# A nanobody against the helical face of HypA

The nanobody covers a surface formed by two helical stretches of HypA, a hydrogenase maturation factor from Eubacteriales. One, near the N-terminus, presents a leucine and acidic side chains; the other offers aromatic and aliphatic residues flanked by lysines. The effects on binding described here may be plausible, but they and the structures are computed, not measured.

Target sequence: MHELPIMEDVLNIVVDFGLRNNANKIVKINLRASALSGIIPKWATIFFKMISRDTIAQDAILEFAISPIRVNCRDCFQESDIQTNPPVFVCSACGSDEVSILSGRDLRIESIGIL

Starting nanobody: QVQLQESGGGLVQPGGSLTLSCAASGYTSNIALMGWFRQAPGKENEGVAAIFVGDGSPTYADSVKGRFTISRDNAKDTVYLRMNSLKPEDTAIYYCASVVYNPSTRRYEMYWGQGTQVTVSS

Numbering is sequential along each chain, rather than by an antibody scheme. Every change is to the nanobody, and each variant is compared with the working design, the best so far.

## Phe52Ala

Phe52, in CDR2, rests against the target's Met50. Cutting it back to alanine is predicted to impair binding, and no reliable pose emerges. A lone methyl group probably covers too little of this hydrophobic surface. Phe52 stays.

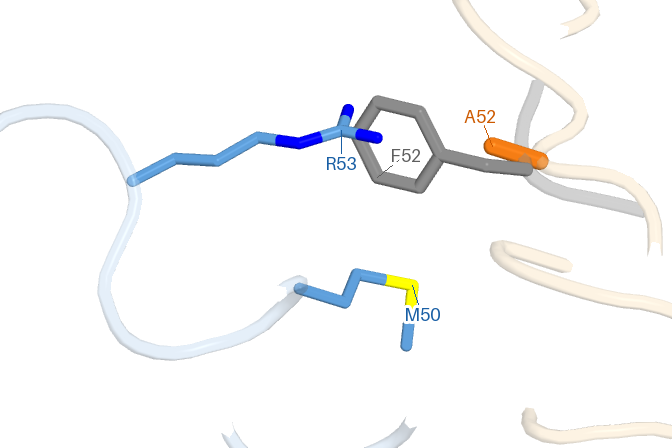
Phe52Ala beside the target's Met50 and Arg53, with the old side chain gray, the new one orange and target residues blue. These views use one predicted model apiece and draw its polar contacts as dashes; a bond that most other predictions lack is treated as absent in the text.

## Gly54Arg, Ser57Glu and Tyr108Trp

In CDR2, Gly54 grazes the target's Arg53 and Ser57 its Lys49. Tyr108, in CDR3, lies against HypA's Leu4, Glu8, Met50 and Ile51, with a backbone hydrogen bond to Glu8. Together the changes give a predicted gain, and all enter the working design.

Glu57 forms a salt bridge with Lys49, while Arg54 lies against Arg53 despite their like charges. Trp108 keeps the tyrosine's contacts with a broader ring, and the binder's Leu33 now reaches the target's Phe47. Charge pairing and fuller packing could both help, but their contributions cannot be separated.

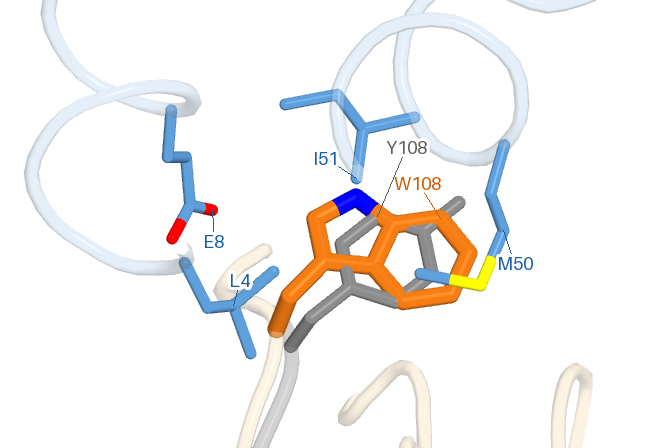
Tyr108Trp with the target's Leu4, Glu8, Met50 and Ile51.

## Ala50Leu, Phe52Tyr and Val99Ile

Ala50, in CDR2, touches the target's Trp43, and Phe52 now spans its Ile46, Lys49 and Met50. Val99, in CDR3, meets HypA's Leu4 and Met50. Enlarging all three leaves predicted binding about the same, so none is kept.

Leu50 and Ile99 both reach the target's Phe47, and Tyr52 adds a hydrogen bond to the backbone of Ile46. The binder's Leu33 loses Phe47, however, so the extra bulk may mostly redistribute the packing.

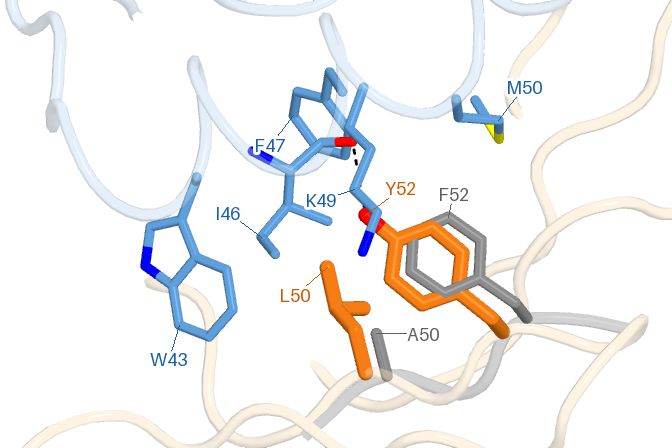
Phe52Tyr and Ala50Leu with the target's Trp43, Ile46, Phe47, Lys49 and Met50.

## Ala32Leu, Phe52Arg and Arg107His

Ala32, in CDR1, shares the target's Met50 with Phe52, while Arg107, in CDR3, packs and pairs with the target's Glu8. This variant is computed to be strongly unfavorable and is discarded without a dependable pose. Leucine may crowd Met50, arginine would bring positive charge near HypA's Lys49, and a mostly neutral histidine is a poor salt-bridge partner.

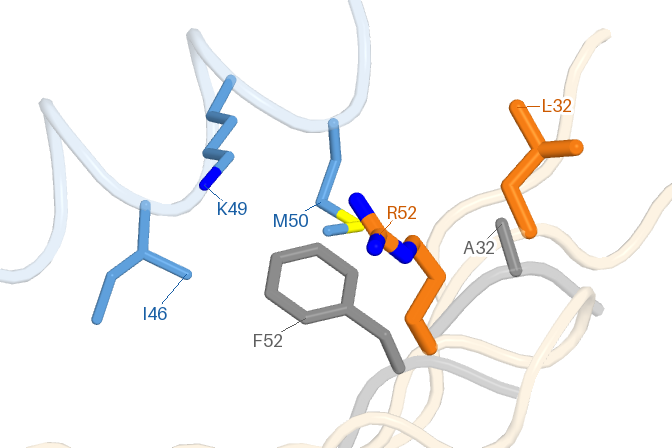
Phe52Arg and Ala32Leu with the target's Ile46, Lys49 and Met50.

## Ser29Lys

Ser29, in CDR1, makes no lasting contact with HypA. Predicted binding is essentially unchanged with lysine, which also finds no partner, presumably because it lies outside the interface. Serine remains.

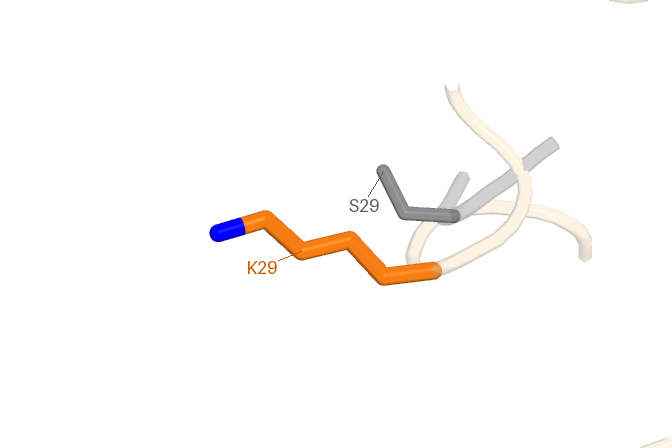
Ser29Lys, with no target residue close enough to draw.

## Leu33Val, Thr59Pro and Arg107Lys

Leu33, in CDR1, contacts the target's Phe47 and Met50; Thr59, in CDR2, sits on its Trp43 and Ile46; and Arg107 pairs with its Glu8. The result is a large predicted loss, with no convincing pose, and nothing is carried forward. Valine shortens the reach to the hydrophobic patch, proline may distort the strand, and lysine keeps the charge but lacks arginine's flat, multiply hydrogen-bonding tip. Any could be responsible.

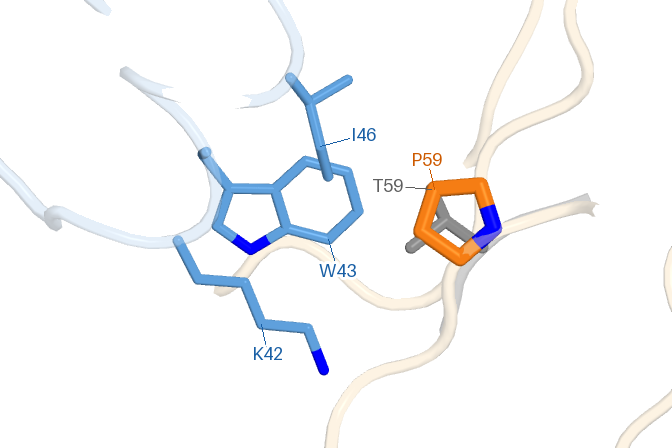
Thr59Pro with the target's Lys42, Trp43 and Ile46.

## Phe52Trp, Glu57Arg and Arg107Leu

Phe52 covers the target's Ile46, Lys49 and Met50, while Glu57 and Arg107 form salt bridges with its Lys49 and Glu8, respectively. Replacing them is predicted to impair binding severely, and the working design stands. The pose is uncertain, but both ion pairs would be removed, one giving way to likely repulsion, and tryptophan may be too broad for the site.

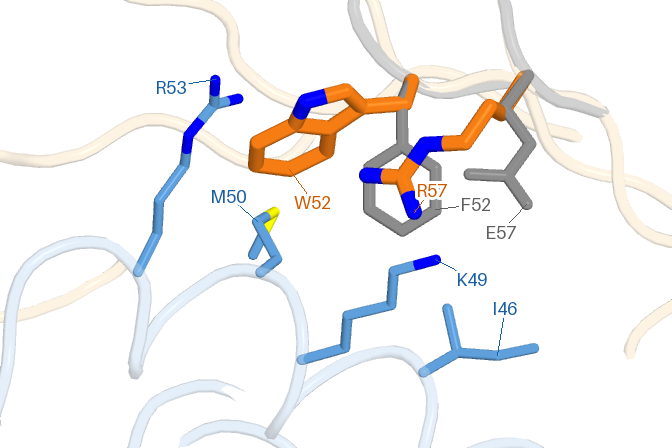
Phe52Trp and Glu57Arg, laid onto the earlier design's pose, with the target's Ile46, Lys49, Met50 and Arg53.

## Phe52Val

Here only Phe52 changes, giving up the ring that lies across the target's Ile46, Lys49 and Met50. Valine is computed to be favorable and joins the working design.

Val52 only brushes Ile46, while the binder's Thr59 gains contact with the target's Lys42. These contacts do not readily explain the gain. Valine may let CDR2 settle differently while retaining more hydrophobic bulk than alanine, although alanine was tried in a different background.

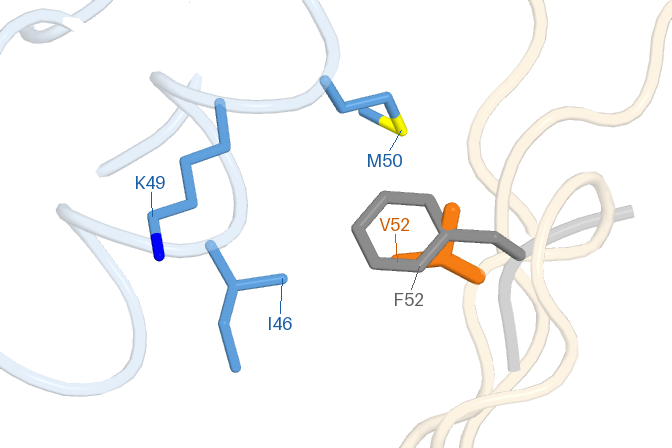
Phe52Val with the target's Ile46, Lys49 and Met50.

## Ala32Val, Ala50Val and Trp108Val

Ala32 touches the target's Met50, Ala50 skims its Trp43, and Trp108 spans its Leu4, Glu8, Met50 and Ile51. Three valines bring a large predicted loss and are dropped. No pose can be trusted, but valine could hardly bridge both helices as the indole does, and branching at the former alanines may add crowding.

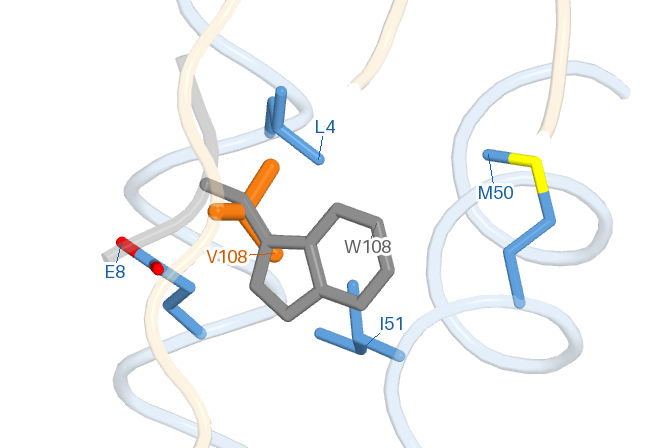
Trp108Val with the target's Leu4, Glu8, Met50 and Ile51.

## Leu33Asn, Arg54Lys and Val99Asn

Leu33 and Val99 flank the target's Met50, also touching its Phe47 and Leu4, respectively, and Arg54 lies along its Arg53. The combination is computed to be highly unfavorable, yields no settled pose and is set aside. Burying two polar amides against hydrocarbon is a likely cost, though the lysine may contribute too.

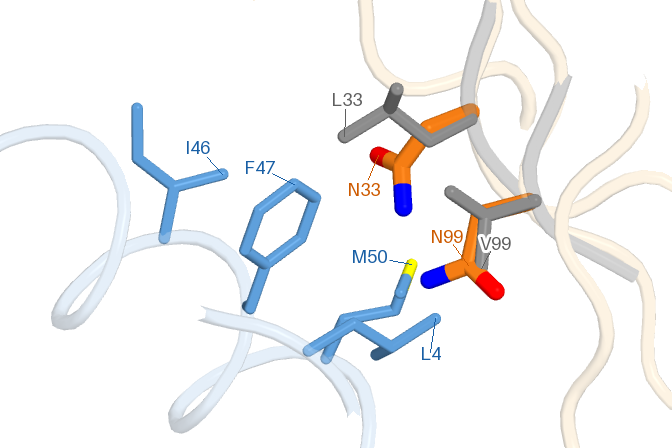
Val99Asn and Leu33Asn, laid onto the earlier design's pose, with the target's Leu4, Ile46, Phe47 and Met50.

## Arg106Leu

Arg106, in CDR3, has only a glancing contact with the target's Glu8. Leucine makes no appreciable difference to predicted binding and is not adopted. Its contact is equally faint, and the neighboring Arg107 picks up a salt bridge to the target's Asp9. The charge at 106 appears dispensable.

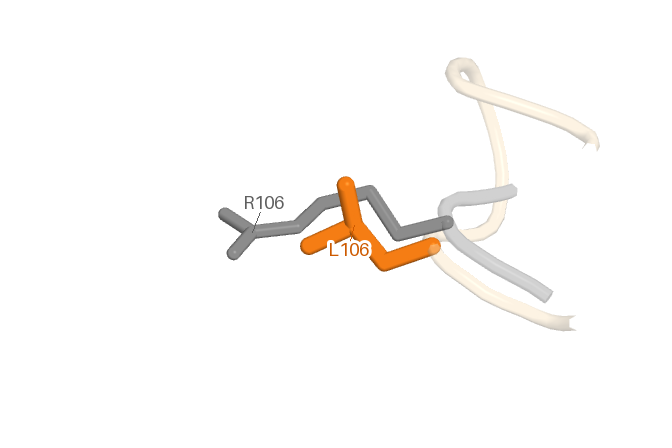
Arg106Leu, with no target residue near enough to be shown.

## Ala50Gly and Thr59Ser

Ala50 lightly touches the target's Trp43, and Thr59 rests on its Lys42, Trp43 and Ile46. Removing a methyl group from each is predicted to impair binding sharply, so both original residues stay. The variant has no well-defined pose. The two deletions may leave a gap around Trp43, and glycine could also loosen the strand.

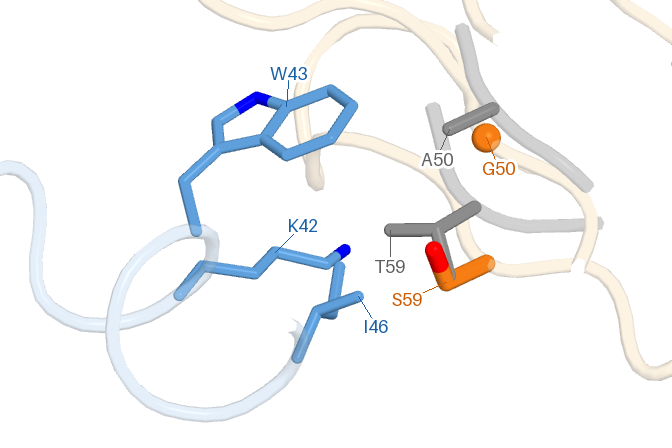
Thr59Ser and Ala50Gly with the target's Lys42, Trp43 and Ile46.

## Ala32Gly

The methyl group of Ala32 sits against the target's Met50. Removing it is predicted to improve binding, and Gly32 passes into the working design.

Glycine scarcely touches Met50, but contacts appear elsewhere: the binder's Val52 packs against HypA's Ile46, its Asp55 pairs with Lys49, and its Arg107 with Asp9. Less bulk or a more adaptable backbone may let the nanobody seat better.

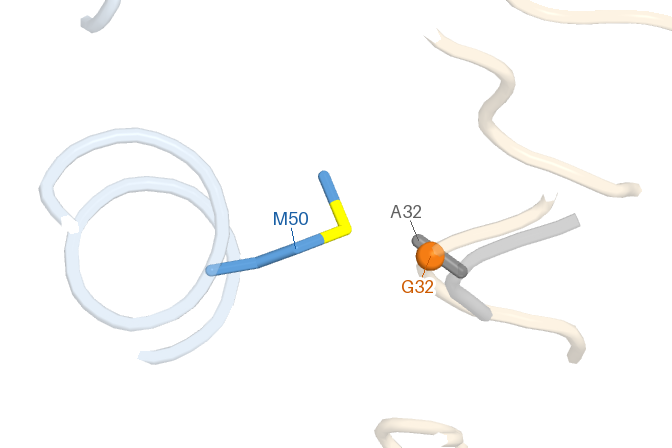
Ala32Gly beside the target's Met50.

## Gly32Tyr, Leu33Tyr and Arg107Asp

Gly32 is just within reach of the target's Met50, Leu33 contacts its Ile46, Phe47 and Met50, and Arg107 bridges its Glu8 and Asp9. A large predicted loss follows, with no credible pose, and the changes are discarded. Two rings probably overfill the space near Met50, while aspartate would face two like charges.

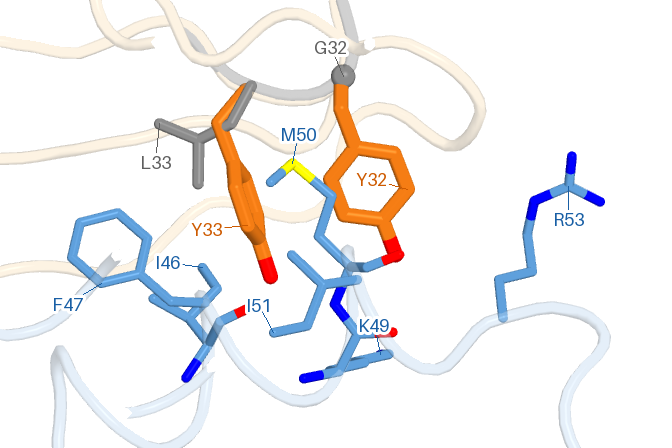
Leu33Tyr and Gly32Tyr, laid onto the earlier design's pose, with the target's Ile46, Phe47, Lys49, Met50, Ile51 and Arg53.

## Ser29Lys in the Gly32 background

Ser29 still has no persistent partner on HypA. Lysine is again computed to be neutral and is left out. It makes no steady contact either, consistent with a peripheral position.

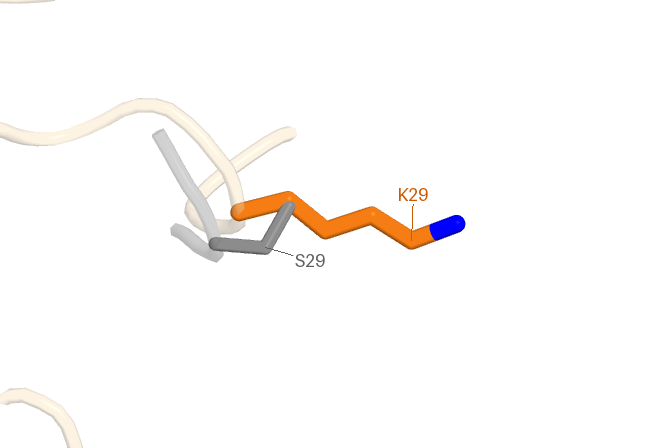
Ser29Lys, without any target residue in drawing range.

## Ser29Lys and Glu57Ser

Neither Ser29 nor, in this working design, Glu57 holds a steady contact with HypA. Changing both leaves predicted binding level, and neither change is kept. Lys29 remains unpaired, while Ser57 hydrogen-bonds to the target's Lys49. With the binder's Asp55 already pairing with that lysine in the working design, a second acid may be unnecessary.

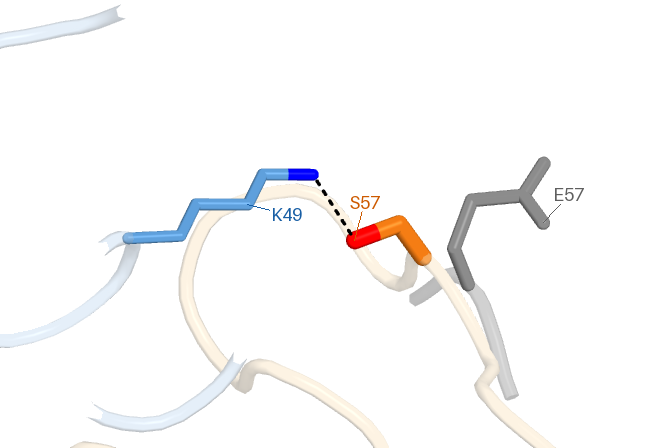
Glu57Ser beside the target's Lys49.

## Gly56Asn

Gly56, in CDR2, does not consistently touch the target. Asparagine brings neither a predicted gain nor a loss, so glycine stays. Asn56 finds no partner, and the binder's Val52 slips off the target's Ile46, apparently at little cost.

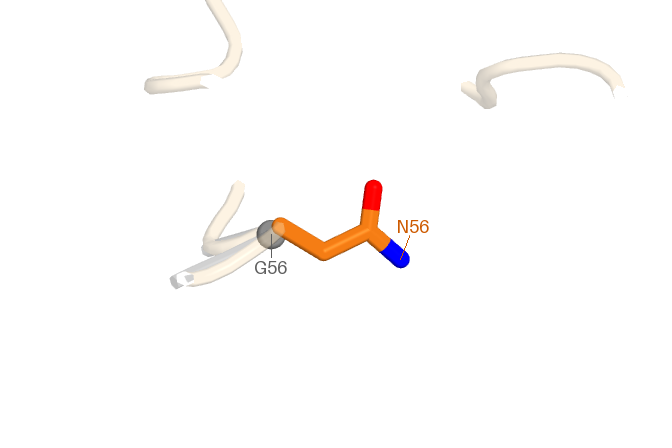
Gly56Asn, with no target residue close enough to appear.

## Met34Gln and Val52Phe

Met34, in CDR1, has no stable target contact, and Val52 rests on the target's Ile46. The pair is predicted to improve binding and is adopted.

Gln34 likewise stays clear of HypA, but the restored Phe52 covers its Ile46, Lys49, Met50 and Arg53. The binder's Ala50 and Val99 gain packing against the target's Trp43 and Phe47, respectively, while the Asp55 bridge to Lys49 and the Thr59 contact with Lys42 disappear. Since valine was favored earlier, the ring's value seems to depend on context, perhaps on room left by Gly32. An indirect effect of Gln34 is also possible.

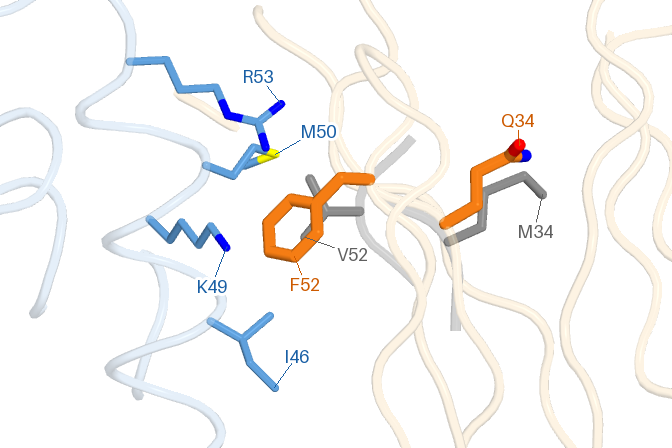
Val52Phe and Met34Gln with the target's Ile46, Lys49, Met50 and Arg53.

## What this target wants from a binder

This last variant is the best overall, with a confidently modelled interface and a large predicted gain over the start. It carries Ala32Gly, Met34Gln, Gly54Arg, Ser57Glu and Tyr108Trp.

Final nanobody: QVQLQESGGGLVQPGGSLTLSCAASGYTSNIGLQGWFRQAPGKENEGVAAIFVRDGEPTYADSVKGRFTISRDNAKDTVYLRMNSLKPEDTAIYYCASVVYNPSTRRWEMYWGQGTQVTVSS

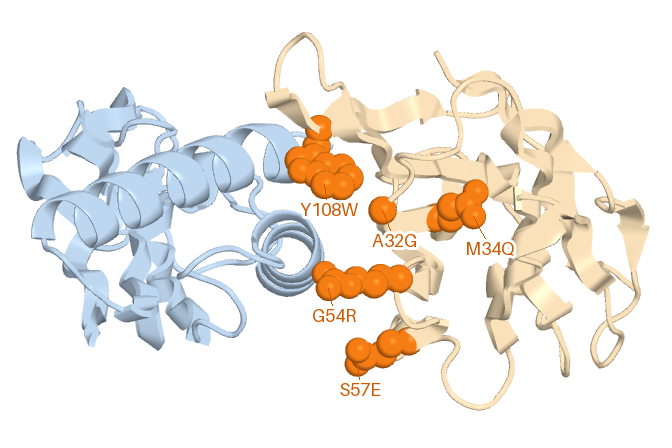
The final complex, with the target pale blue, the binder pale orange and side chains that differ from the start as orange spheres.

The predictions favor closely fitted hydrophobic cover for HypA's Leu4, Ile46, Phe47, Met50 and Ile51. On the binder, that means aliphatic residues at 33 and 99, a large aromatic at 108, glycine at 32, and phenylalanine or valine at 52, depending on its neighbors. Ala50 and Thr59 cover the target's Trp43 and Ile46, and framework Phe37 and Trp112 join Met110 around its Met1.

Around this core, the favored design matches charges. The binder's Arg107 meets HypA's Glu8 and Asp9, and its Asp55, Glu57 and Asp62 meet Arg53, Lys49 and Lys42, respectively, although serine is tolerated at 57. Binder Arg54 offsets its proximity to the target's Arg53 by pairing with the target's Asp54. The changes tried at binder positions 29, 56 and 106 matter little.

The predictions disfavor alanine at binder position 52 and, more tentatively because these changes came in groups, bulk at 32, polar residues at 33 and 99, trimming 50 and 59 together, a small residue at 108, and replacing Arg107.